# Shaping a minibinder against a DUF3299 domain-containing protein

A tryptophan on a β-strand is the landmark of this site on the target, a DUF3299 domain-containing protein. Its broad indole ring shares the surface with leucine, methionine and phenylalanine side chains and several acidic residues.

Target sequence: MKIKSTLFLLLVVFISNTAFSQLKLTWKDVIDVYAKEVRFSEKNPAKAIKGQGKSLKDIEGKKITITGYFLDLDPDGEWFMVSKNPFATCFFCGGAGPETVIELLGFKNSKKKFKTDDIVQVTGVLNMITENENDISFVLEKCTVKHISK

Starting binder, 73 residues: PSAEERRERLRRLGEKRIREAEELAERLGKPELRELVEEMKRKFDRYMEEGEPVQAALLLLEYYKRKVEEAAQ

This is the structural model for those sequences.
């Protein structure tokens, strides 16, 4: 194995590793993290939530991928989300808490390529916005979106 | 974006959506549609006054936009 061939193989392995450094998340992962971060100062201890599944440190700031339903909530203002549930299912029937949606910050839906309830895979950097104990939401930055199903 | 910026953007969107629904209801003259738009205004105004999460209010606006469009057919 010559030095040039060894260096090339090292570069290929390195490049391949960086290409697979994203986390594939489920909605259970998102919901579990949300549950751990929610606090009710007057309510039950948070102990019932600890120790199971992923934590915020496992996912925040990381490049992740998740599959869900695309939501176009303000096409003029470019306000989009990916959702665990389709919007066509009754929103007020209990399927649309903050833990079941992730906002797509800065995403441009050029030529309205993606429509509400399209099944999409979204890749981006996950972060949590916290305004108070009861106002927690997830966002994805620097997103790419692709169809799984229309 | 700051919390204040997000809530201001939400208010502008809600006002726009409600205005559009009101205009549609006036143009078509359907009592069912007028009632639906009044319900939309009341619930959105309540969400804004009570400080409901932005995500919940956005979904509320989209829910009523679809209900209004369906009733207008």
């Amino acid at each position: 194995m010559k030095i040039k061939s060894t260096l090339f193989l090292l570069l290929v392995v390195f490049i391949s590793n960086t290409a697979f450094s994203q986390l594939k998340l489920t909605w259970k992962d998102v919901i579990d993290v949300y549950a751990k971060e929610v606090r009710f100062s007057e309510k039950n201890p948070a102990k019932a939530i600890k120790g199971q599944g992923k934590s915020l440190k496992d996912i925040e700031g990381k490049k992740i991928t998740i599959t869900g339903y695309f939501l176009d909530l303000d096409p003029d203002g470019e306000w989009f989300m990916v959702s665990k549930n389709p919007f066509a299912t009754c929103f007020f029937c209990g399927g649309a808490g903050p833990e079941t949606v992730i906002e797509l910050l800065g995403f441009k839906n050029s030529k309205k390529k993606f429509k509400t309830d399209d099944i999409v895979q979204v890749t981006g950097v996950l972060n949590m916005i916290t305004e108070n104990e009861n106002d927690i939401s997830f966002v994805l930055e620097k997103c790419t979106v692709k169809h799984i199903s229309k | 974006p700051s919390a204040e910026e997000r809530r201001e953007r939400l208010r502008r969107l809600g006002e726009k959506r409600i205005r559009e629904a009101e205009e549609l209801a006036e143009r078509l003259g359907k009592p069912e549609l007028r009632e639906l738009v009044e319900e939309m205004k009341r619930k959105f105004d309540r969400y804004m006054e009570e400080g409901e999460p932005v995500q919940a209010a956005l979904l509320l606006l989209e829910y009523y936009k679809r209900k209004v469009e369906e009733a207008a057919q």

All structures and effects on binding described here are computed predictions, not measurements. The binder approaches that tryptophan, target Trp79, with helices 1 and 3. Every mutation is in the binder, and each mutant is compared with the parent sequence, meaning the best design so far.

## 1. p.Val54Glu and p.Tyr63Ile

Together, p.Val54Glu and p.Tyr63Ile are predicted to weaken binding greatly. In the parent, these helix 3 residues rest against target Trp79 and Phe92, respectively. The mutant cannot be placed reliably, so the new charge, the lost ring or both could be responsible.

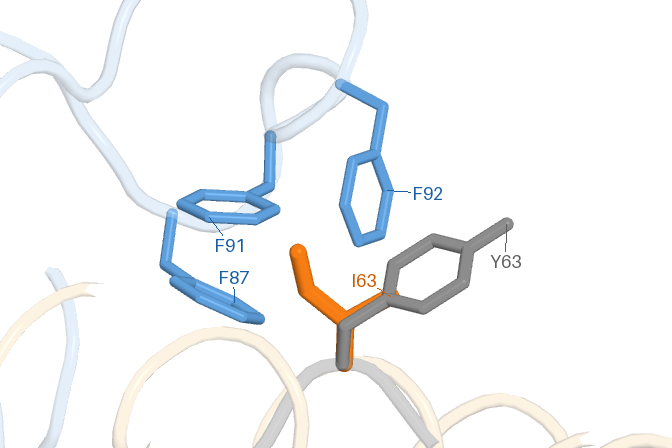
Mutation p.Tyr63Ile, overlaid on the parent pose near target Phe87, Phe91 and Phe92, with the old side chain gray, the new orange and target residues blue. Dashes in these pictures mark polar contacts in a single prediction; the text counts only contacts that most of the models share.

## 2. p.Arg6Ile and p.Arg66Lys

Carrying p.Arg6Ile and p.Arg66Lys, the binder forms a far weaker predicted interaction. Binder Arg6, on helix 1, normally makes a salt bridge with target Glu103, while binder Arg66 lies against target Phe87. No dependable pose emerges, but isoleucine cannot supply that charge pairing.

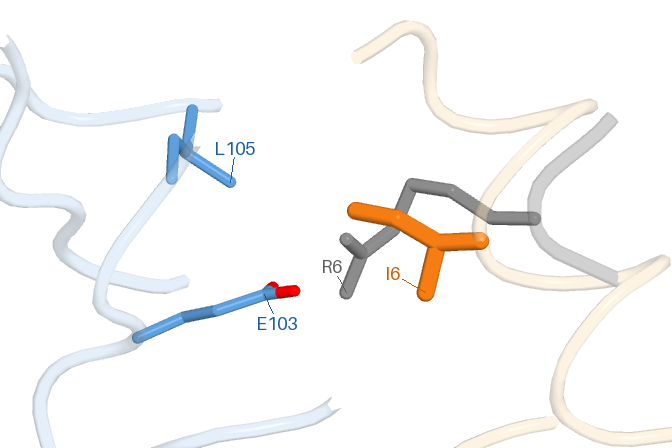
Mutation p.Arg6Ile beside target Glu103 and Leu105.

## 3. p.Arg17Leu and p.Leu60Arg

According to the prediction, the p.Arg17Leu and p.Leu60Arg mutant binds worse than the parent sequence. Binder position 17 loses its hydrogen bond to the target Leu73 backbone, which leucine's side chain cannot donate. Binder position 60 trades target Phe92 for Phe91, and some packing elsewhere on helix 3 disappears.

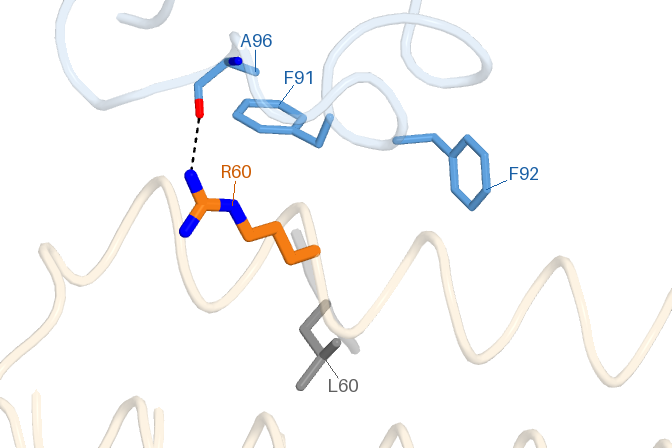
Mutation p.Leu60Arg near target Phe91, Phe92 and Ala96.

## 4. p.Ala3Tyr and p.Arg6His

With p.Ala3Tyr and p.Arg6His, the binder is expected to bind less tightly. In a different pose, its Tyr3 reaches beyond target Glu131 to Ile129, Thr130 and Asp135. Its His6 touches target Ile129 but lacks the Glu103 salt bridge, a loss the added contacts may not repay.

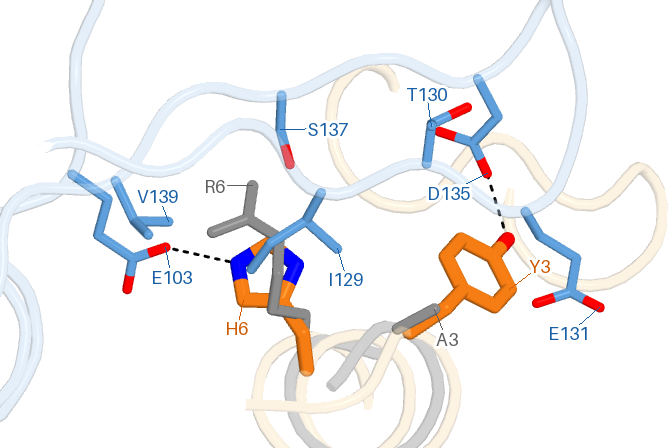
Mutations p.Arg6His and p.Ala3Tyr near target Glu103, Ile129, Glu131 and Asp135, with the parent overlaid on the new pose.

## 5. p.Lys16Tyr and p.Leu59Glu

The pair p.Lys16Tyr and p.Leu59Glu sharply weakens modelled binding. In the parent, binder Lys16 pairs with target Asp76, and binder Leu59 nestles among target Leu73, Phe87 and Phe91. Burying a carboxylate there is probably costly, although the mutant's placement is too uncertain to tell.

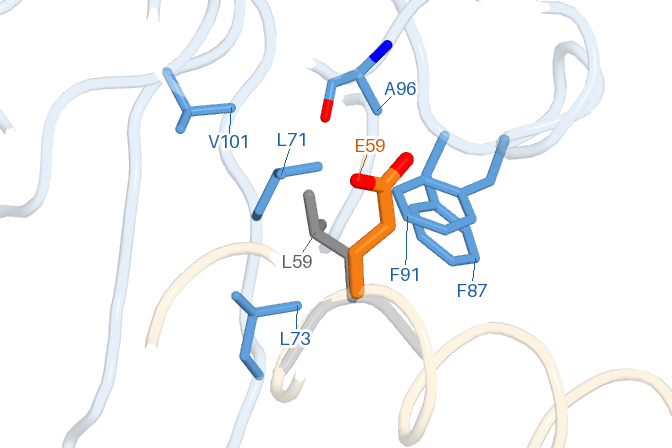
Mutation p.Leu59Glu, overlaid on the parent pose among target Leu73, Phe87 and Phe91.

## 6. p.Arg9Phe

Carrying p.Arg9Phe alone, the binder has a much weaker computed interaction. Its Arg9, on helix 1, leans on target Gly77 and Trp79 and hydrogen-bonds to the Gly77 backbone. The mutant finds no convincing pose, suggesting that a nonpolar ring cannot replace arginine's combination of packing and polar contact.

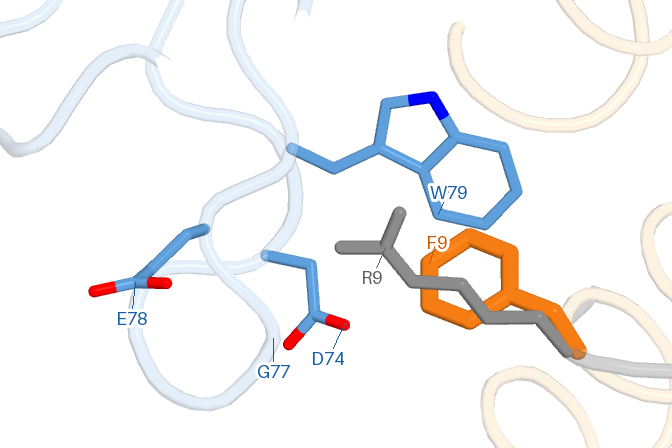
Mutation p.Arg9Phe, overlaid on the parent pose near target Gly77 and Trp79.

## 7. p.Glu62Asp

The p.Glu62Asp mutant is predicted to bind worse. Binder Glu62, on helix 3, touches target Leu73 and Phe87, whereas aspartate reaches only Leu73. Neighboring binder residues gain contact with target Gly97 and Pro98 while losing others. Since the charge is unchanged, side-chain length probably matters.

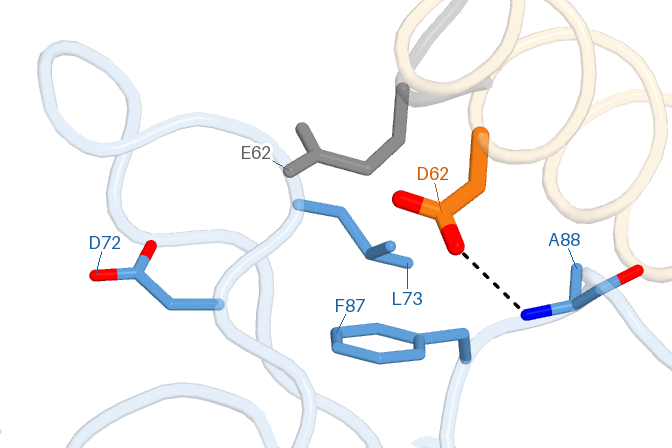
Mutation p.Glu62Asp beside target Leu73 and Phe87.

## 8. p.Arg6Leu and p.Val54Glu

With p.Arg6Leu and p.Val54Glu, binding is expected to be far looser. These remove the charge that pairs with target Glu103 and put an acid where valine meets target Trp79. Either could hurt, and there is no trustworthy pose to consult.

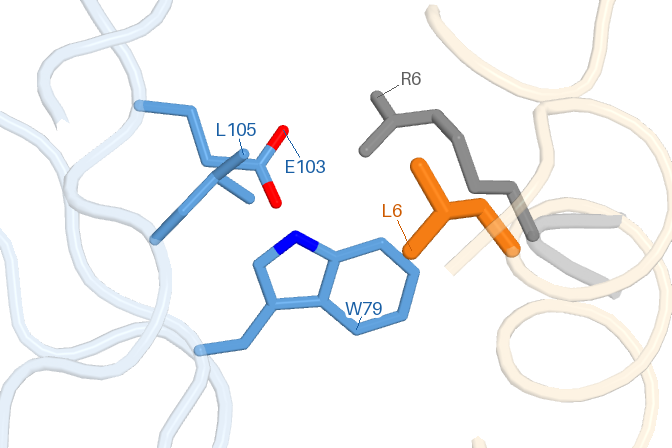
Mutation p.Arg6Leu, overlaid on the parent pose near target Trp79 and Glu103.

## 9. p.Gln55Pro

The mutation p.Gln55Pro greatly strengthens predicted binding, and this mutant becomes the parent sequence. Glutamine contacts target Met81 and Val101 and hydrogen-bonds to Ser137; proline simply sits against Met81 and Ser137. Nearby, binder Pro53 now meets target Glu131, as does a backbone hydrogen bond from binder Val54. Proline restricts the backbone and is well tolerated in a helix's first turn, so it may hold the start of helix 3 in a favorable position.

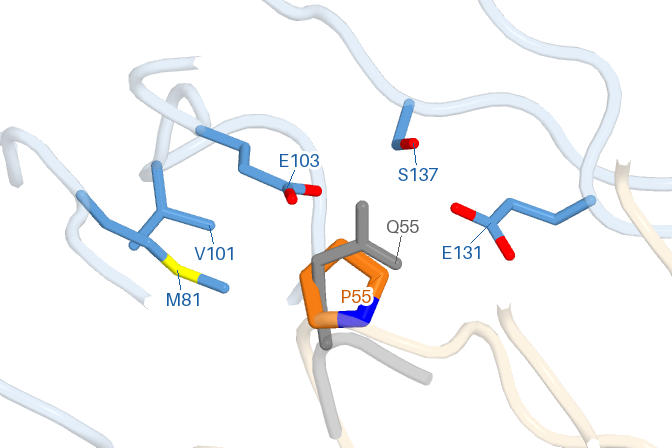
Mutation p.Gln55Pro near target Met81, Val101, Glu131 and Ser137.

## 10. p.Arg6Gly

Carrying p.Arg6Gly, the binder forms a far weaker modelled interaction. In the new parent, its Arg6 bridges target Glu103 and Glu131 and lies along Ile129. Glycine removes that side chain, may also loosen the helix, and leaves the binder without a reliable placement.

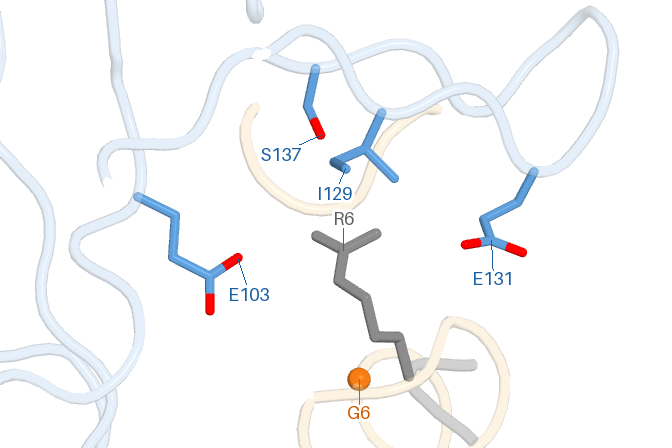
Mutation p.Arg6Gly near target Glu103, Ile129 and Glu131.

## 11. p.Gly51Tyr

By prediction, the p.Gly51Tyr mutant binds worse than its parent. This binder loop position exchanges a backbone hydrogen bond to target Asn132 for packing against it. Binder Arg6, Pro53 and Val54 all let go of target Glu131, though salt bridges form elsewhere. The loop may need glycine's conformational freedom.

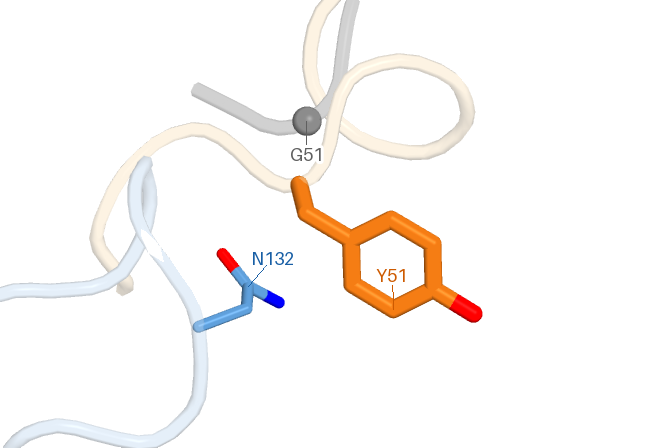
Mutation p.Gly51Tyr beside target Asn132.

## 12. p.Tyr47Ile and p.Pro53Val

With p.Tyr47Ile and p.Pro53Val, the binder is expected to hold much less tightly. Position 47, on its helix 2, loses only a glancing contact with target Phe92, and binder Val53 keeps proline's target partners, Pro98, Glu131 and Asp135. The contacts do not explain this drop.

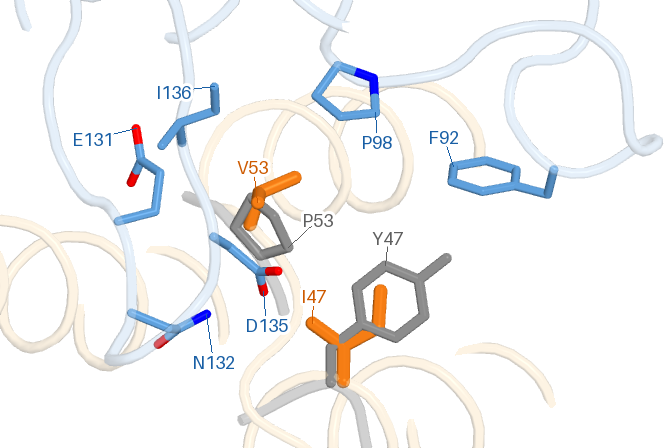
Mutations p.Pro53Val and p.Tyr47Ile near target Phe92, Pro98, Glu131 and Asp135.

## 13. p.Val54His

On its own, p.Val54His severely weakens computed binding. Binder Val54 fits against target Trp79 while its backbone bonds to target Glu131. The mutant has no credible pose; as with glutamate earlier, a larger, polar side chain may not suit this spot.

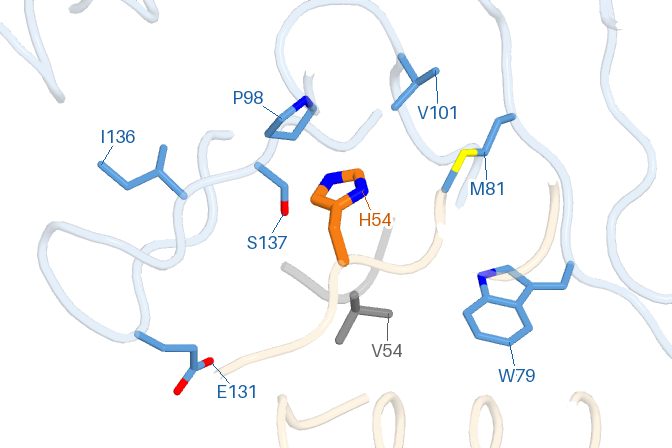
Mutation p.Val54His near target Trp79, Met81 and Glu131.

## 14. p.Arg6Gln and p.Pro53Ala

Carrying p.Arg6Gln and p.Pro53Ala, the binder makes a much weaker predicted interaction. Both original residues contact target Glu131, and the mutant's position is unresolved. Neutral glutamine cannot form salt bridges, and alanine may relax the loop.

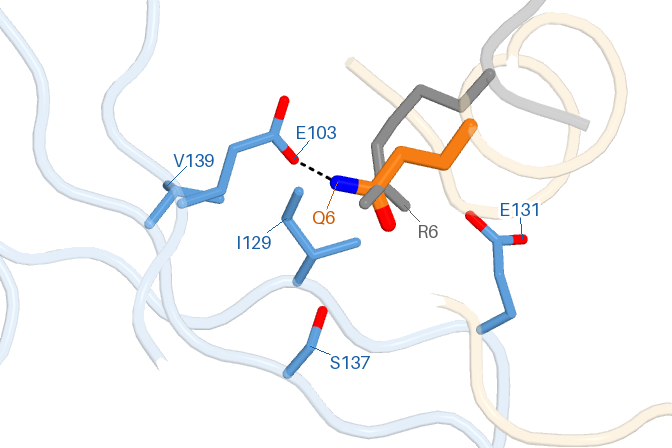
Mutation p.Arg6Gln near target Glu103, Ile129 and Glu131.

## 15. p.Arg6Phe and p.Pro53Thr

The p.Arg6Phe and p.Pro53Thr mutant is modelled as binding far worse. Again no clear pose results. Phenylalanine offers no charge to target Glu103 and Glu131, while threonine lacks the rigid ring that meets target Pro98.

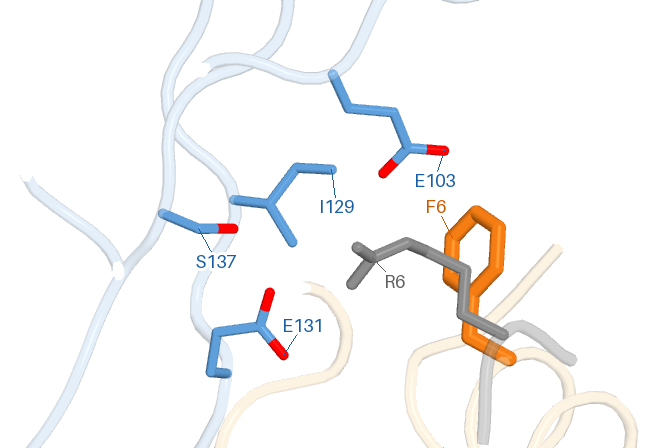
Mutation p.Arg6Phe, overlaid on the parent pose near target Glu103, Ile129 and Glu131.

## 16. p.Ala3Leu and p.Ala56Met

With p.Ala3Leu and p.Ala56Met, the binder is expected to bind more tightly, and both join the parent sequence. Binder Leu3 reaches target Glu131, where alanine has no lasting contact. Binder Ala56 only grazes target Phe92, but the long, flexible methionine lies across target Ala96, Gly97 and Pro98. Binder Arg9 also gains a hydrogen bond to the target Glu78 backbone. Fuller packing plausibly helps, though neither mutation can be credited separately.

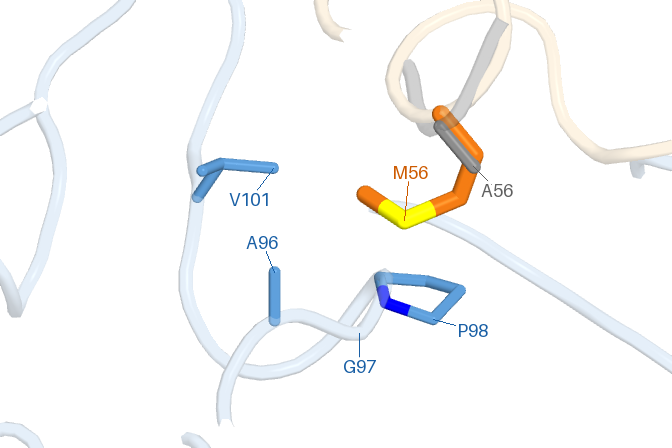
Mutation p.Ala56Met beside target Ala96, Gly97 and Pro98.

## 17. p.Arg9His and p.Leu60Tyr

Introducing p.Arg9His and p.Leu60Tyr greatly weakens predicted binding. Binder His9 still touches target Trp79, but hydrogen-bonds to target Asp74 instead of the Gly77 and Glu78 backbone. Binder Tyr60 meets target Phe92 more fully than leucine does. Given mutant 6, losing arginine is the likelier cause.

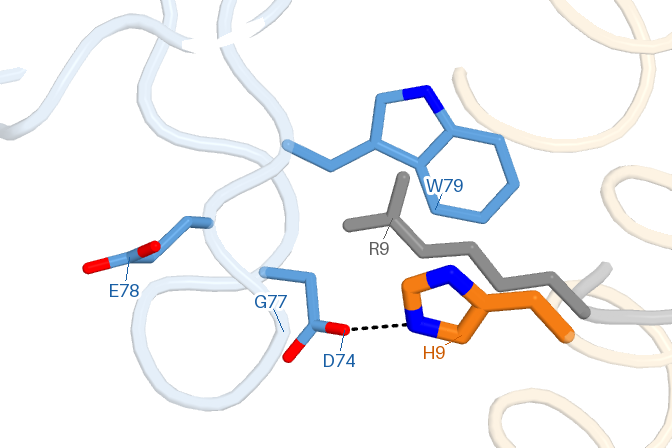
Mutation p.Arg9His near target Asp74, Gly77, Glu78 and Trp79.

## 18. p.Leu3Ala and p.Pro53Ala

Carrying p.Leu3Ala and p.Pro53Ala, the binder has a weaker computed interaction. Its Ala3 still touches target Glu131, but its Ala53 leaves that residue and gains a backbone hydrogen bond with target Asn134. The binder Val54 backbone switches from target Glu131 to Asp135, suggesting a less favorable seating of the loop.

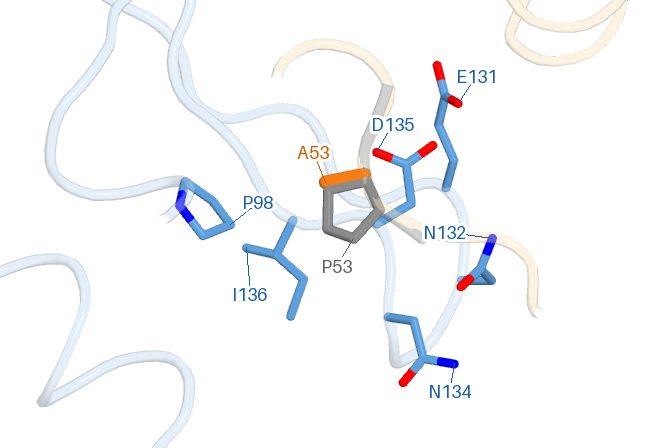
Mutation p.Pro53Ala near target Pro98, Glu131, Asn134 and Asp135.

## 19. p.Arg6Lys and p.Arg9Tyr

According to the prediction, the p.Arg6Lys and p.Arg9Tyr mutant binds far worse. Binder Lys6 keeps the salt bridge to target Glu103 but not Glu131. Binder Tyr9 hydrogen-bonds to target Asp74 and Asp76 in place of Gly77 and Glu78. The pose shifts, and binder Leu13 and Arg17 lose their former partners, so charge and hydrogen bonding may need arginine's geometry here.

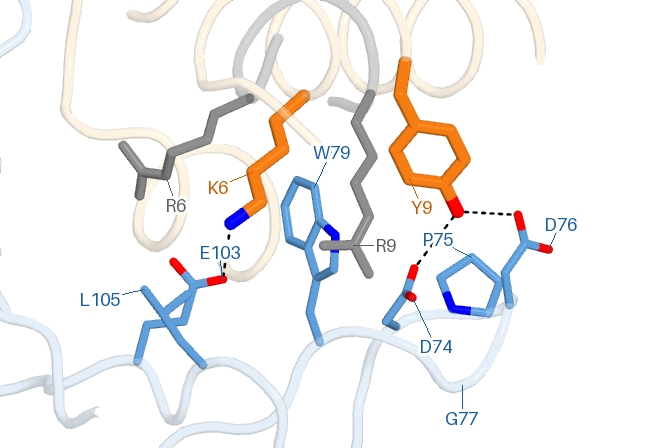
Mutations p.Arg9Tyr and p.Arg6Lys near target Asp74, Asp76, Trp79 and Glu103.

## What this target wants from a binder

The best design is mutant 16, which carries p.Ala3Leu, p.Gln55Pro and p.Ala56Met and is predicted to bind far better than the starting binder, with a confidently modelled interface.

Final sequence: PSLEERRERLRRLGEKRIREAEELAERLGKPELRELVEEMKRKFDRYMEEGEPVPMALLLLEYYKRKVEEAAQ

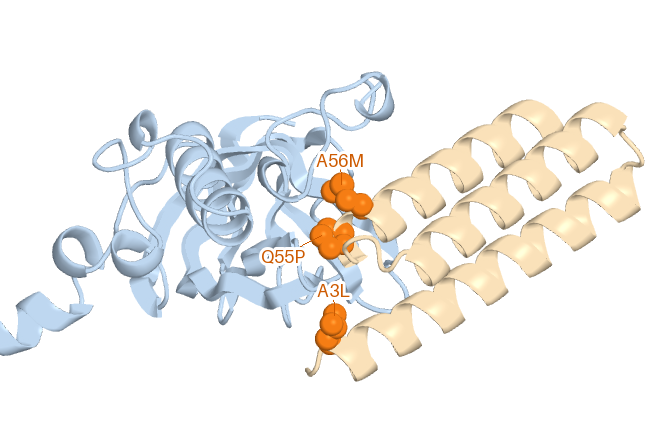
The final complex, with the target pale blue, the binder pale orange and side chains that differ from the start as orange spheres.

On binder helix 1, the predictions favor arginine at position 6, pairing with target Glu103 and Glu131, and at position 9, lying on target Trp79 and bonding to the adjacent backbone. Single mutations support both.

Where the binder's loop enters helix 3, they favor Gly51, a compact nonpolar Val54 against target Trp79, and a rigid Pro55 against target Met81. Farther along, binder Glu62 does better than the shorter aspartate. Evidence from paired mutations, which is less decisive, supports binder Leu3, Arg17, Pro53 and Met56, along with Leu59 and Tyr63 against the target's phenylalanines.

The predictions argue against replacing binder Arg6 or Arg9, even with a residue that makes new contacts, against adding charge at the binder's nonpolar positions 54, 59 and 60, and against loop changes that release target Glu131.